Q: The target is a bacterial transposon-transfer assisting protein: MNITFEERQLMSLYNTGTRVGLIAALEEMRGYLAADETELRELTDNAAAKLRRMSDAEYDALDLFPDFEKEDMDAE

The starting nanobody, numbered sequentially along its chain, is: QLQLVESGGGLVQAGGSMRLSCAASGSTFLITMGWHRQAPGKQRELVAAIKLESTSYDDSVKGRFTISRDNTKNTVYLQMNSLKVEDTAVYYCARLNFSSGEALYWGQGTQVTVSS

The predicted pose of the binder on its target:
């Protein structure tokens, strides 16, 4: 599955260590977007849709850890 | 109900360093954030912004200031090095519109005073 650069950045930013957790984080964030943030809303929706279609193994292969922010997160 | 609370300001000698913190309440919601400053008698100006993983800076602070983010702590930072008297201002953390870059929400501000 092809993940765009911006989609990958957004996923990395909200990554919780699990695919389902990342989807939930993106959906929560989506609720705080201003009405005129249509570009970010579309980006968020596209990222979430790709996460829903992929397997947990495909998610693990994305390597969404750009730094050490996730060291305290529980495993999936 | 996003709330932004700045801290870390104070008095510092010229040439010194200081790190400002901006804690966001309620959400992991730091996609597009900025630091602005307002000196007495002047308009508030953007000095640093972070959008996803990209950062940008006003020319007056490039190479001296660094914006960063820790999304697990819902906190944005501004590391200020090589401080100058003209950096004296109230510094405001802001949530920015992703597309336009205009501030949507402001913090209360933290005073930074650089003495010679």

A: Every structure and outcome here comes from computational prediction, without experimental confirmation.

Q: What does N97K do in the binder's CDR3, where N97 hydrogen-bonds to target D36 and rests against E37?

A: Predicted binding is unchanged, so the starting design remains the running best. K97 only grazes D36. The pose shifts, and binder F98 loses its backbone hydrogen bond to target E37 but reaches L43, which may compensate.

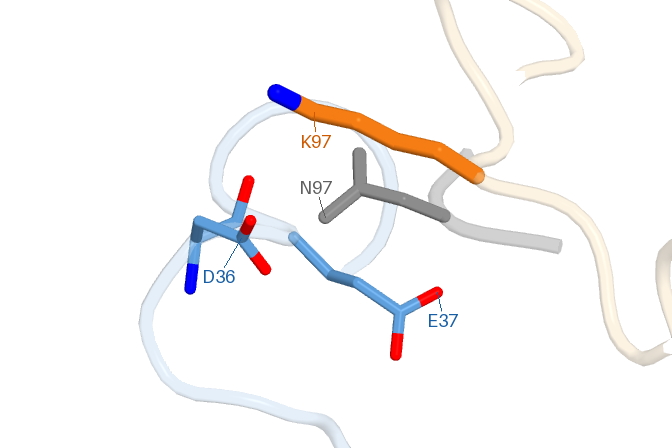
N97K beside target D36 and E37, with the old side chain gray, the new one orange and target residues blue. Each close-up shows one of several predicted models, with close polar atoms joined by dashes; the text counts only contacts that most of the models share.

Q: In CDR1, I31 sits against target L10, L13, Y14, M29 and L40. How does I31M fare?

A: It ranks about level and is not kept. Methionine retains the contacts with Y14, M29 and L40, while binder R95 gains a hydrogen bond to the backbone of target Y32. This hydrophobic patch seems to accept either nonpolar side chain.

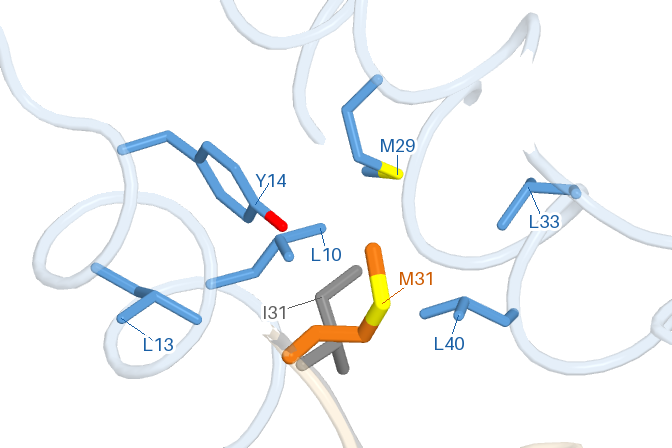
I31M among target L10, L13, Y14, M29, L33 and L40.

Q: Binder T28 touches target Y14 and makes a backbone hydrogen bond to it, and binder R95 forms a salt bridge with target E37. What about T28Q with R95E?

A: Predicted affinity holds steady, and neither substitution is carried forward. Both positions lose steady contact, but in the shifted pose binder S99 hydrogen-bonds to target E39, possibly offsetting the losses.

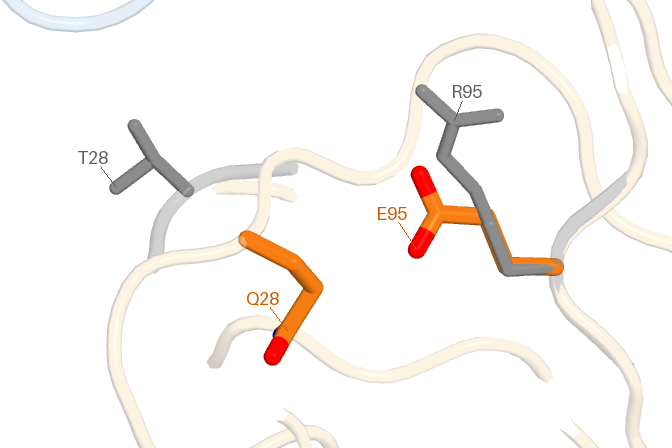
T28Q and R95E, with the old binder laid onto the new pose.

Q: L52 in CDR2 lies against target E6, Q9 and L10. What happens with L52K?

A: The design ties with the running best, which stays. K52 forms a salt bridge with E6. As the pose moves, binder I31 loses target L10, Y14 and M29, while CDR3 gains contacts with target D36 and E37. The gains and losses plausibly cancel.

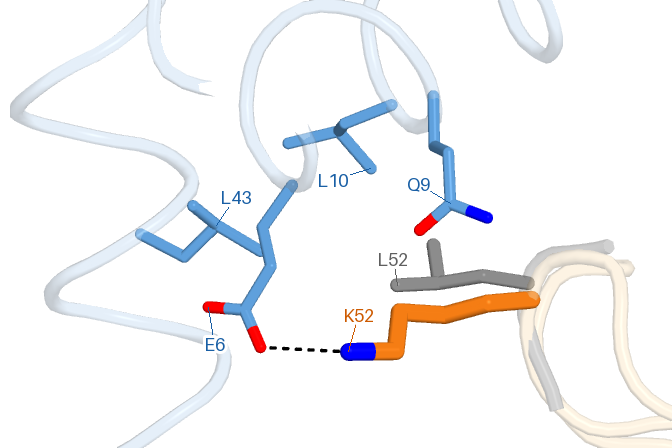
L52K with target E6, Q9, L10 and L43.

Q: And N97T, replacing the binder asparagine that meets target D36 and E37?

A: Predicted binding is unchanged, so N97 stays. Threonine finds no stable partner, the pose shifts, and binder F98 loses its backbone hydrogen bond to E37. Together with N97K, this suggests that N97's contacts are dispensable.

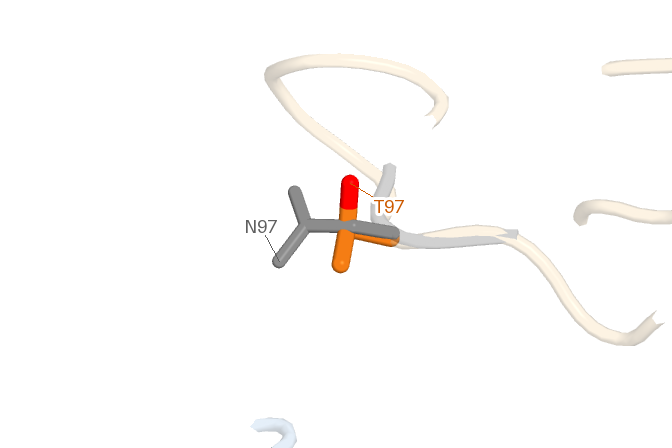
N97T, with the old binder superimposed on the new pose.

Q: F29 in CDR1 nestles against target M29, Y32 and L33. What follows from F29N?

A: Predicted affinity rises sharply, making this design the running best. N29 keeps only the contact with target M29, and the binder settles differently: its F98 reaches target L43 and its S99 hydrogen-bonds to target E39. Binder T28 loses its hydrogen bond to Y14, and binder N97 lets go of D36 and E37. The bulky ring may have been preventing a better overall fit, though the contacts alone do not explain so large a gain.

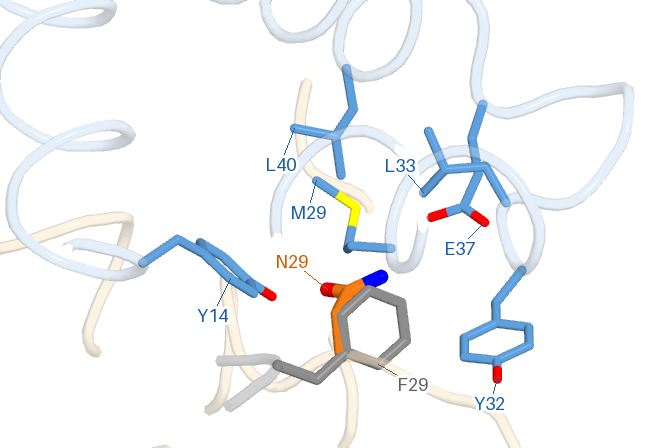
F29N with target Y14, M29, Y32, L33, E37 and L40.

Q: In that design, K51 in CDR2 just brushes target E6, and L104 in CDR3 has no steady contact. What do K51R and L104R do together?

A: The pair is predicted to improve binding, and both join F29N in the running best. R51 forms a salt bridge with target E6, and R104 with target D36. Matching these acidic residues with positive charges probably helps, but neither substitution can be credited alone.

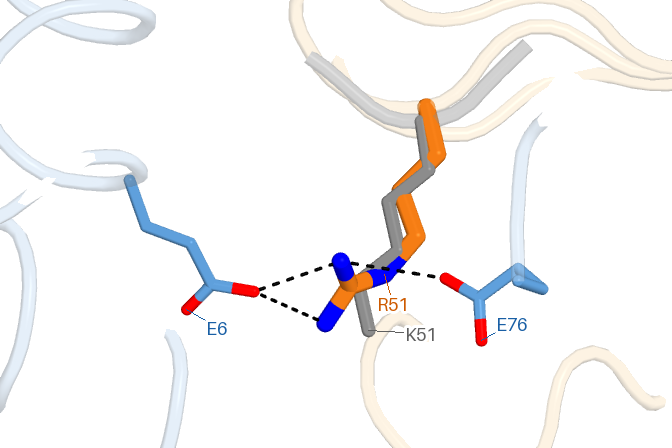
K51R with target E6 and E76.

Q: Binder T28 now only skims target Y32. How does T28V compare?

A: It ranks far lower and is dropped. The prediction cannot place this binder with confidence, so there are no new contacts to interpret. Valine resembles threonine in shape but lacks its hydroxyl, which might matter for the loop's conformation or hydration.

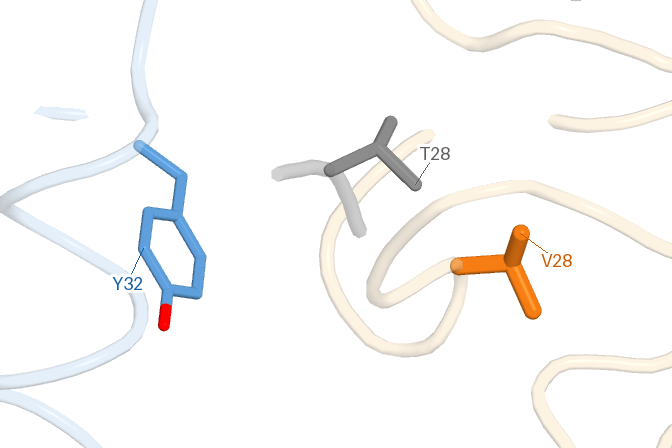
T28V laid onto the earlier design's pose, beside target Y32.

Q: Binder L52 contacts target E6, Q9 and L10. Its neighbour E53 touches target Q9, makes a backbone hydrogen bond to it and hydrogen-bonds to S12. What about L52N with E53N?

A: Predicted binding is greatly reduced, and the running best stands. N52 hydrogen-bonds to the E6 backbone and touches Q9, while N53 hydrogen-bonds to Q9 and lies against it and target F68. The new polar contacts apparently cannot replace those with L10 and S12, although either substitution could be responsible.

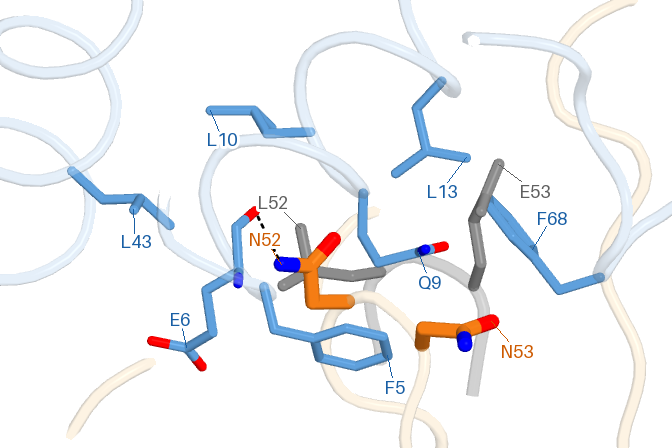
L52N and E53N with target F5, E6, Q9, L10, L13, L43 and F68.

Q: S56 in CDR2 has no lasting contact with the target. What does S56F change?

A: The ranking hardly moves, so serine stays. The ring finds no steady partner either. Elsewhere, binder R95 loses its salt bridge with target E37, while binder N97 and F98 gain hydrogen bonds to target D36 and E37, perhaps an even trade.

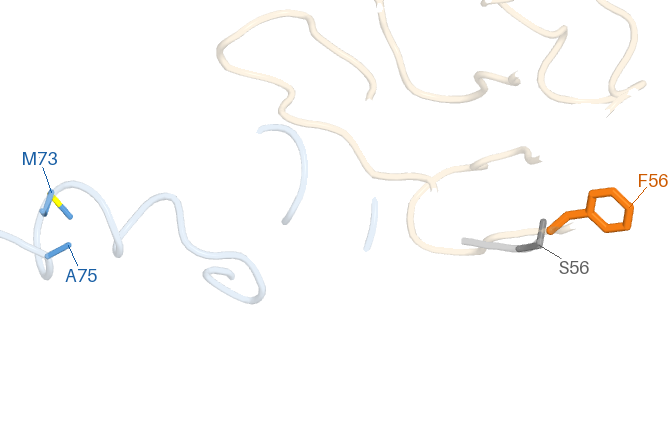
S56F with target M73 and A75.

Q: What about L52V alone, at the binder leucine lying against target E6, Q9 and L10?

A: Predicted affinity falls steeply, and leucine is retained. No reliable pose emerges. Valine is hydrophobic but shorter and branched nearer the backbone, so reach and shape may matter here. That would fit the loss in the design containing N52 and the tolerance of long-chained lysine, though L52K belongs to the starting background.

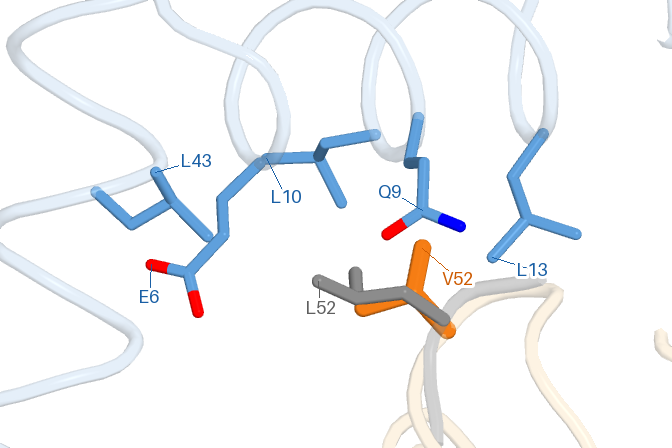
L52V with target E6, Q9, L10, L13 and L43.

Q: Binder R51 has a salt bridge with target E6. How does R51H do?

A: It performs about equally in silico, and R51 remains. Histidine makes only glancing contact with target E6 and Q9. The salt bridge therefore seems optional, hinting that L104R may contribute more to the earlier paired gain.

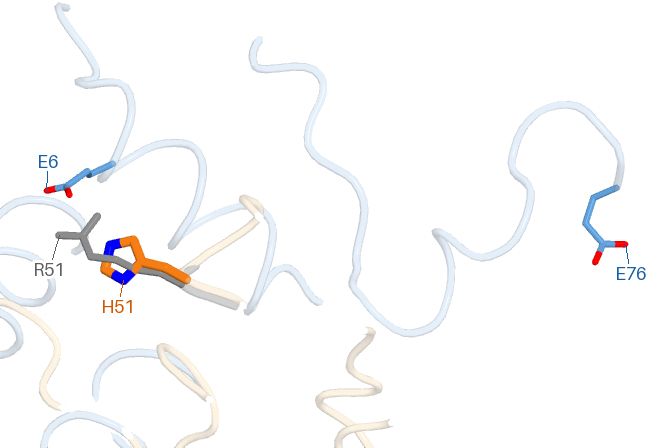
R51H with target E6 and E76.

Q: What does T28F do, given the binder threonine's faint contact with target Y32?

A: It is predicted to impair binding and is not adopted. F28 makes no steady contact. Both hydrophobic replacements rank lower, whereas polar glutamine is tolerated alongside R95E in the starting background. The position may prefer a polar residue, for reasons the contacts do not reveal.

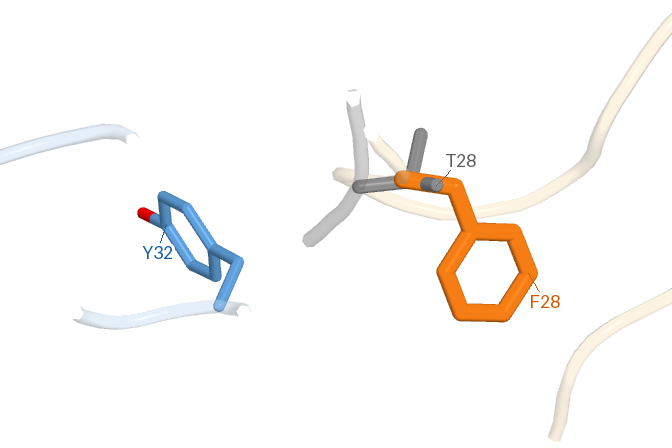
T28F beside target Y32.

Q: Y57 in CDR2 has no consistent target partner. What comes of Y57V?

A: Predicted binding is unchanged, and so is the running best. Valine also stays out of contact, suggesting that this position contributes little to the interface.

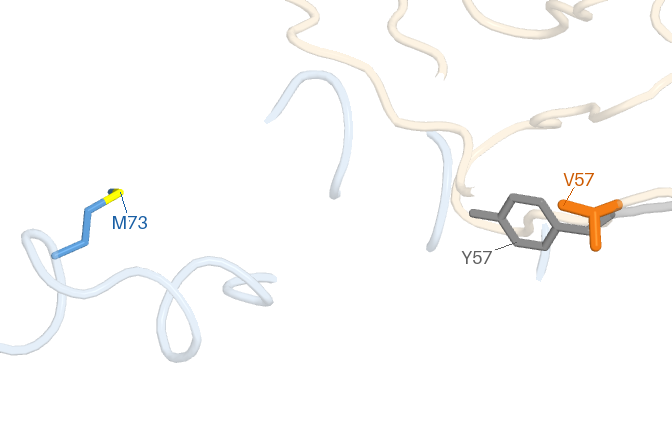
Y57V with target M73.

Q: And T55K, at another CDR2 position without steady contact?

A: This design ranks alongside the running best and is set aside. Lysine forms no stable interaction despite acidic target residues in the vicinity. Positive charge without a definite partner seems to add little.

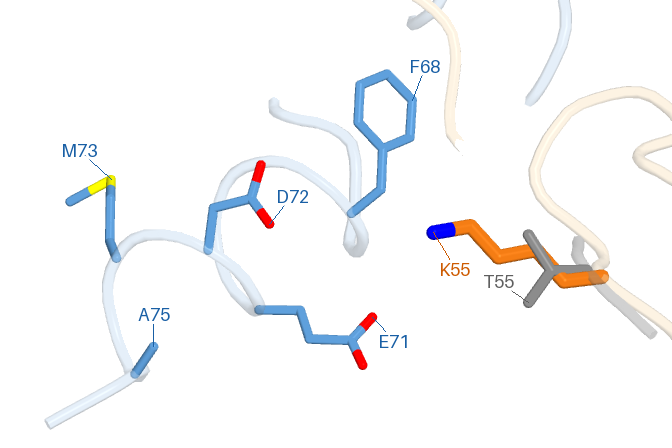
T55K with target F68, E71, D72, M73 and A75.

Q: S54 in CDR2 hydrogen-bonds to target Q9. What is the effect of S54I?

A: Predicted affinity stays about the same, and serine is kept. Isoleucine gives up the hydrogen bond and rests against target F5 and Q9, apparently a comparable exchange.

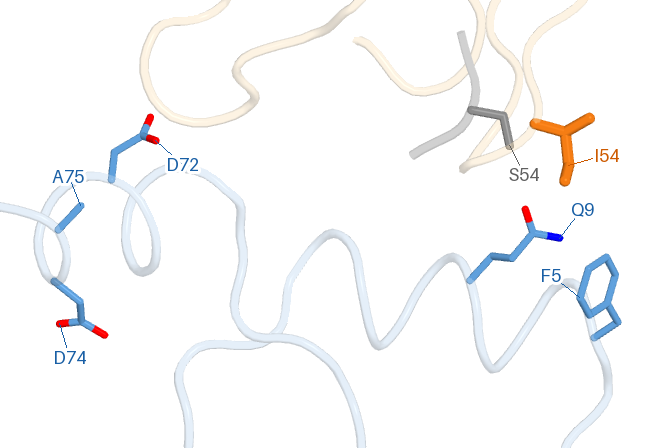
S54I with target F5, Q9, D72, D74 and A75.

Q: Which design ranks highest overall?

A: The one carrying F29N, K51R and L104R, which far outperforms the start in silico and has a moderately confident predicted interface. Its sequence is: QLQLVESGGGLVQAGGSMRLSCAASGSTNLITMGWHRQAPGKQRELVAAIRLESTSYDDSVKGRFTISRDNTKNTVYLQMNSLKVEDTAVYYCARLNFSSGEARYWGQGTQVTVSS

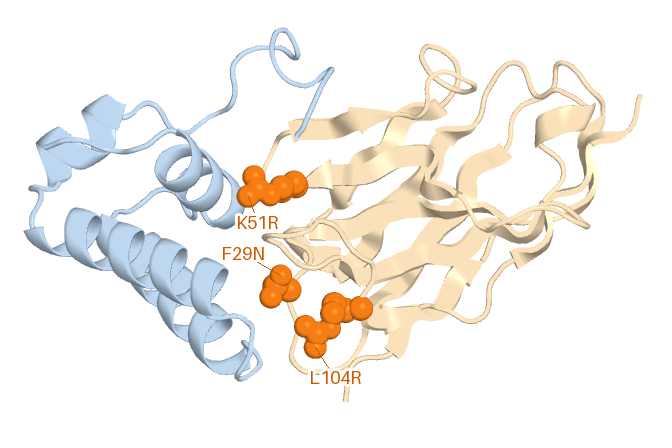
The whole final complex, with the target pale blue, the binder pale orange and the side chains changed by F29N, K51R and L104R as orange spheres.

Q: What does this target want from a binder?

A: The predictions favor hydrophobic contact with its helices: binder I31 against target L10, Y14, M29 and L40, binder L52 against target E6, Q9 and L10, and binder F98 against target L40 and L43. Methionine also appears acceptable at 31, while 52 seems to need leucine's reach. At 29, asparagine is strongly preferred to phenylalanine, even though it touches less of the target.

Around that core, the modelled interface is polar. Binder E53 and S54 hydrogen-bond to target Q9, E53 also to S12, and binder S99 to target E39. Binder R51, R95 and R104 pair with target E6, E37 and D36, respectively. Arginines at 51 and 104 are favored as a pair, although the bridges from 51 and 95 look replaceable.

The predictions argue against hydrophobic replacements for T28, valine at 52, and asparagines at 52 and 53 together. The substitutions tried at binder positions 54 to 57 offer no predicted gain.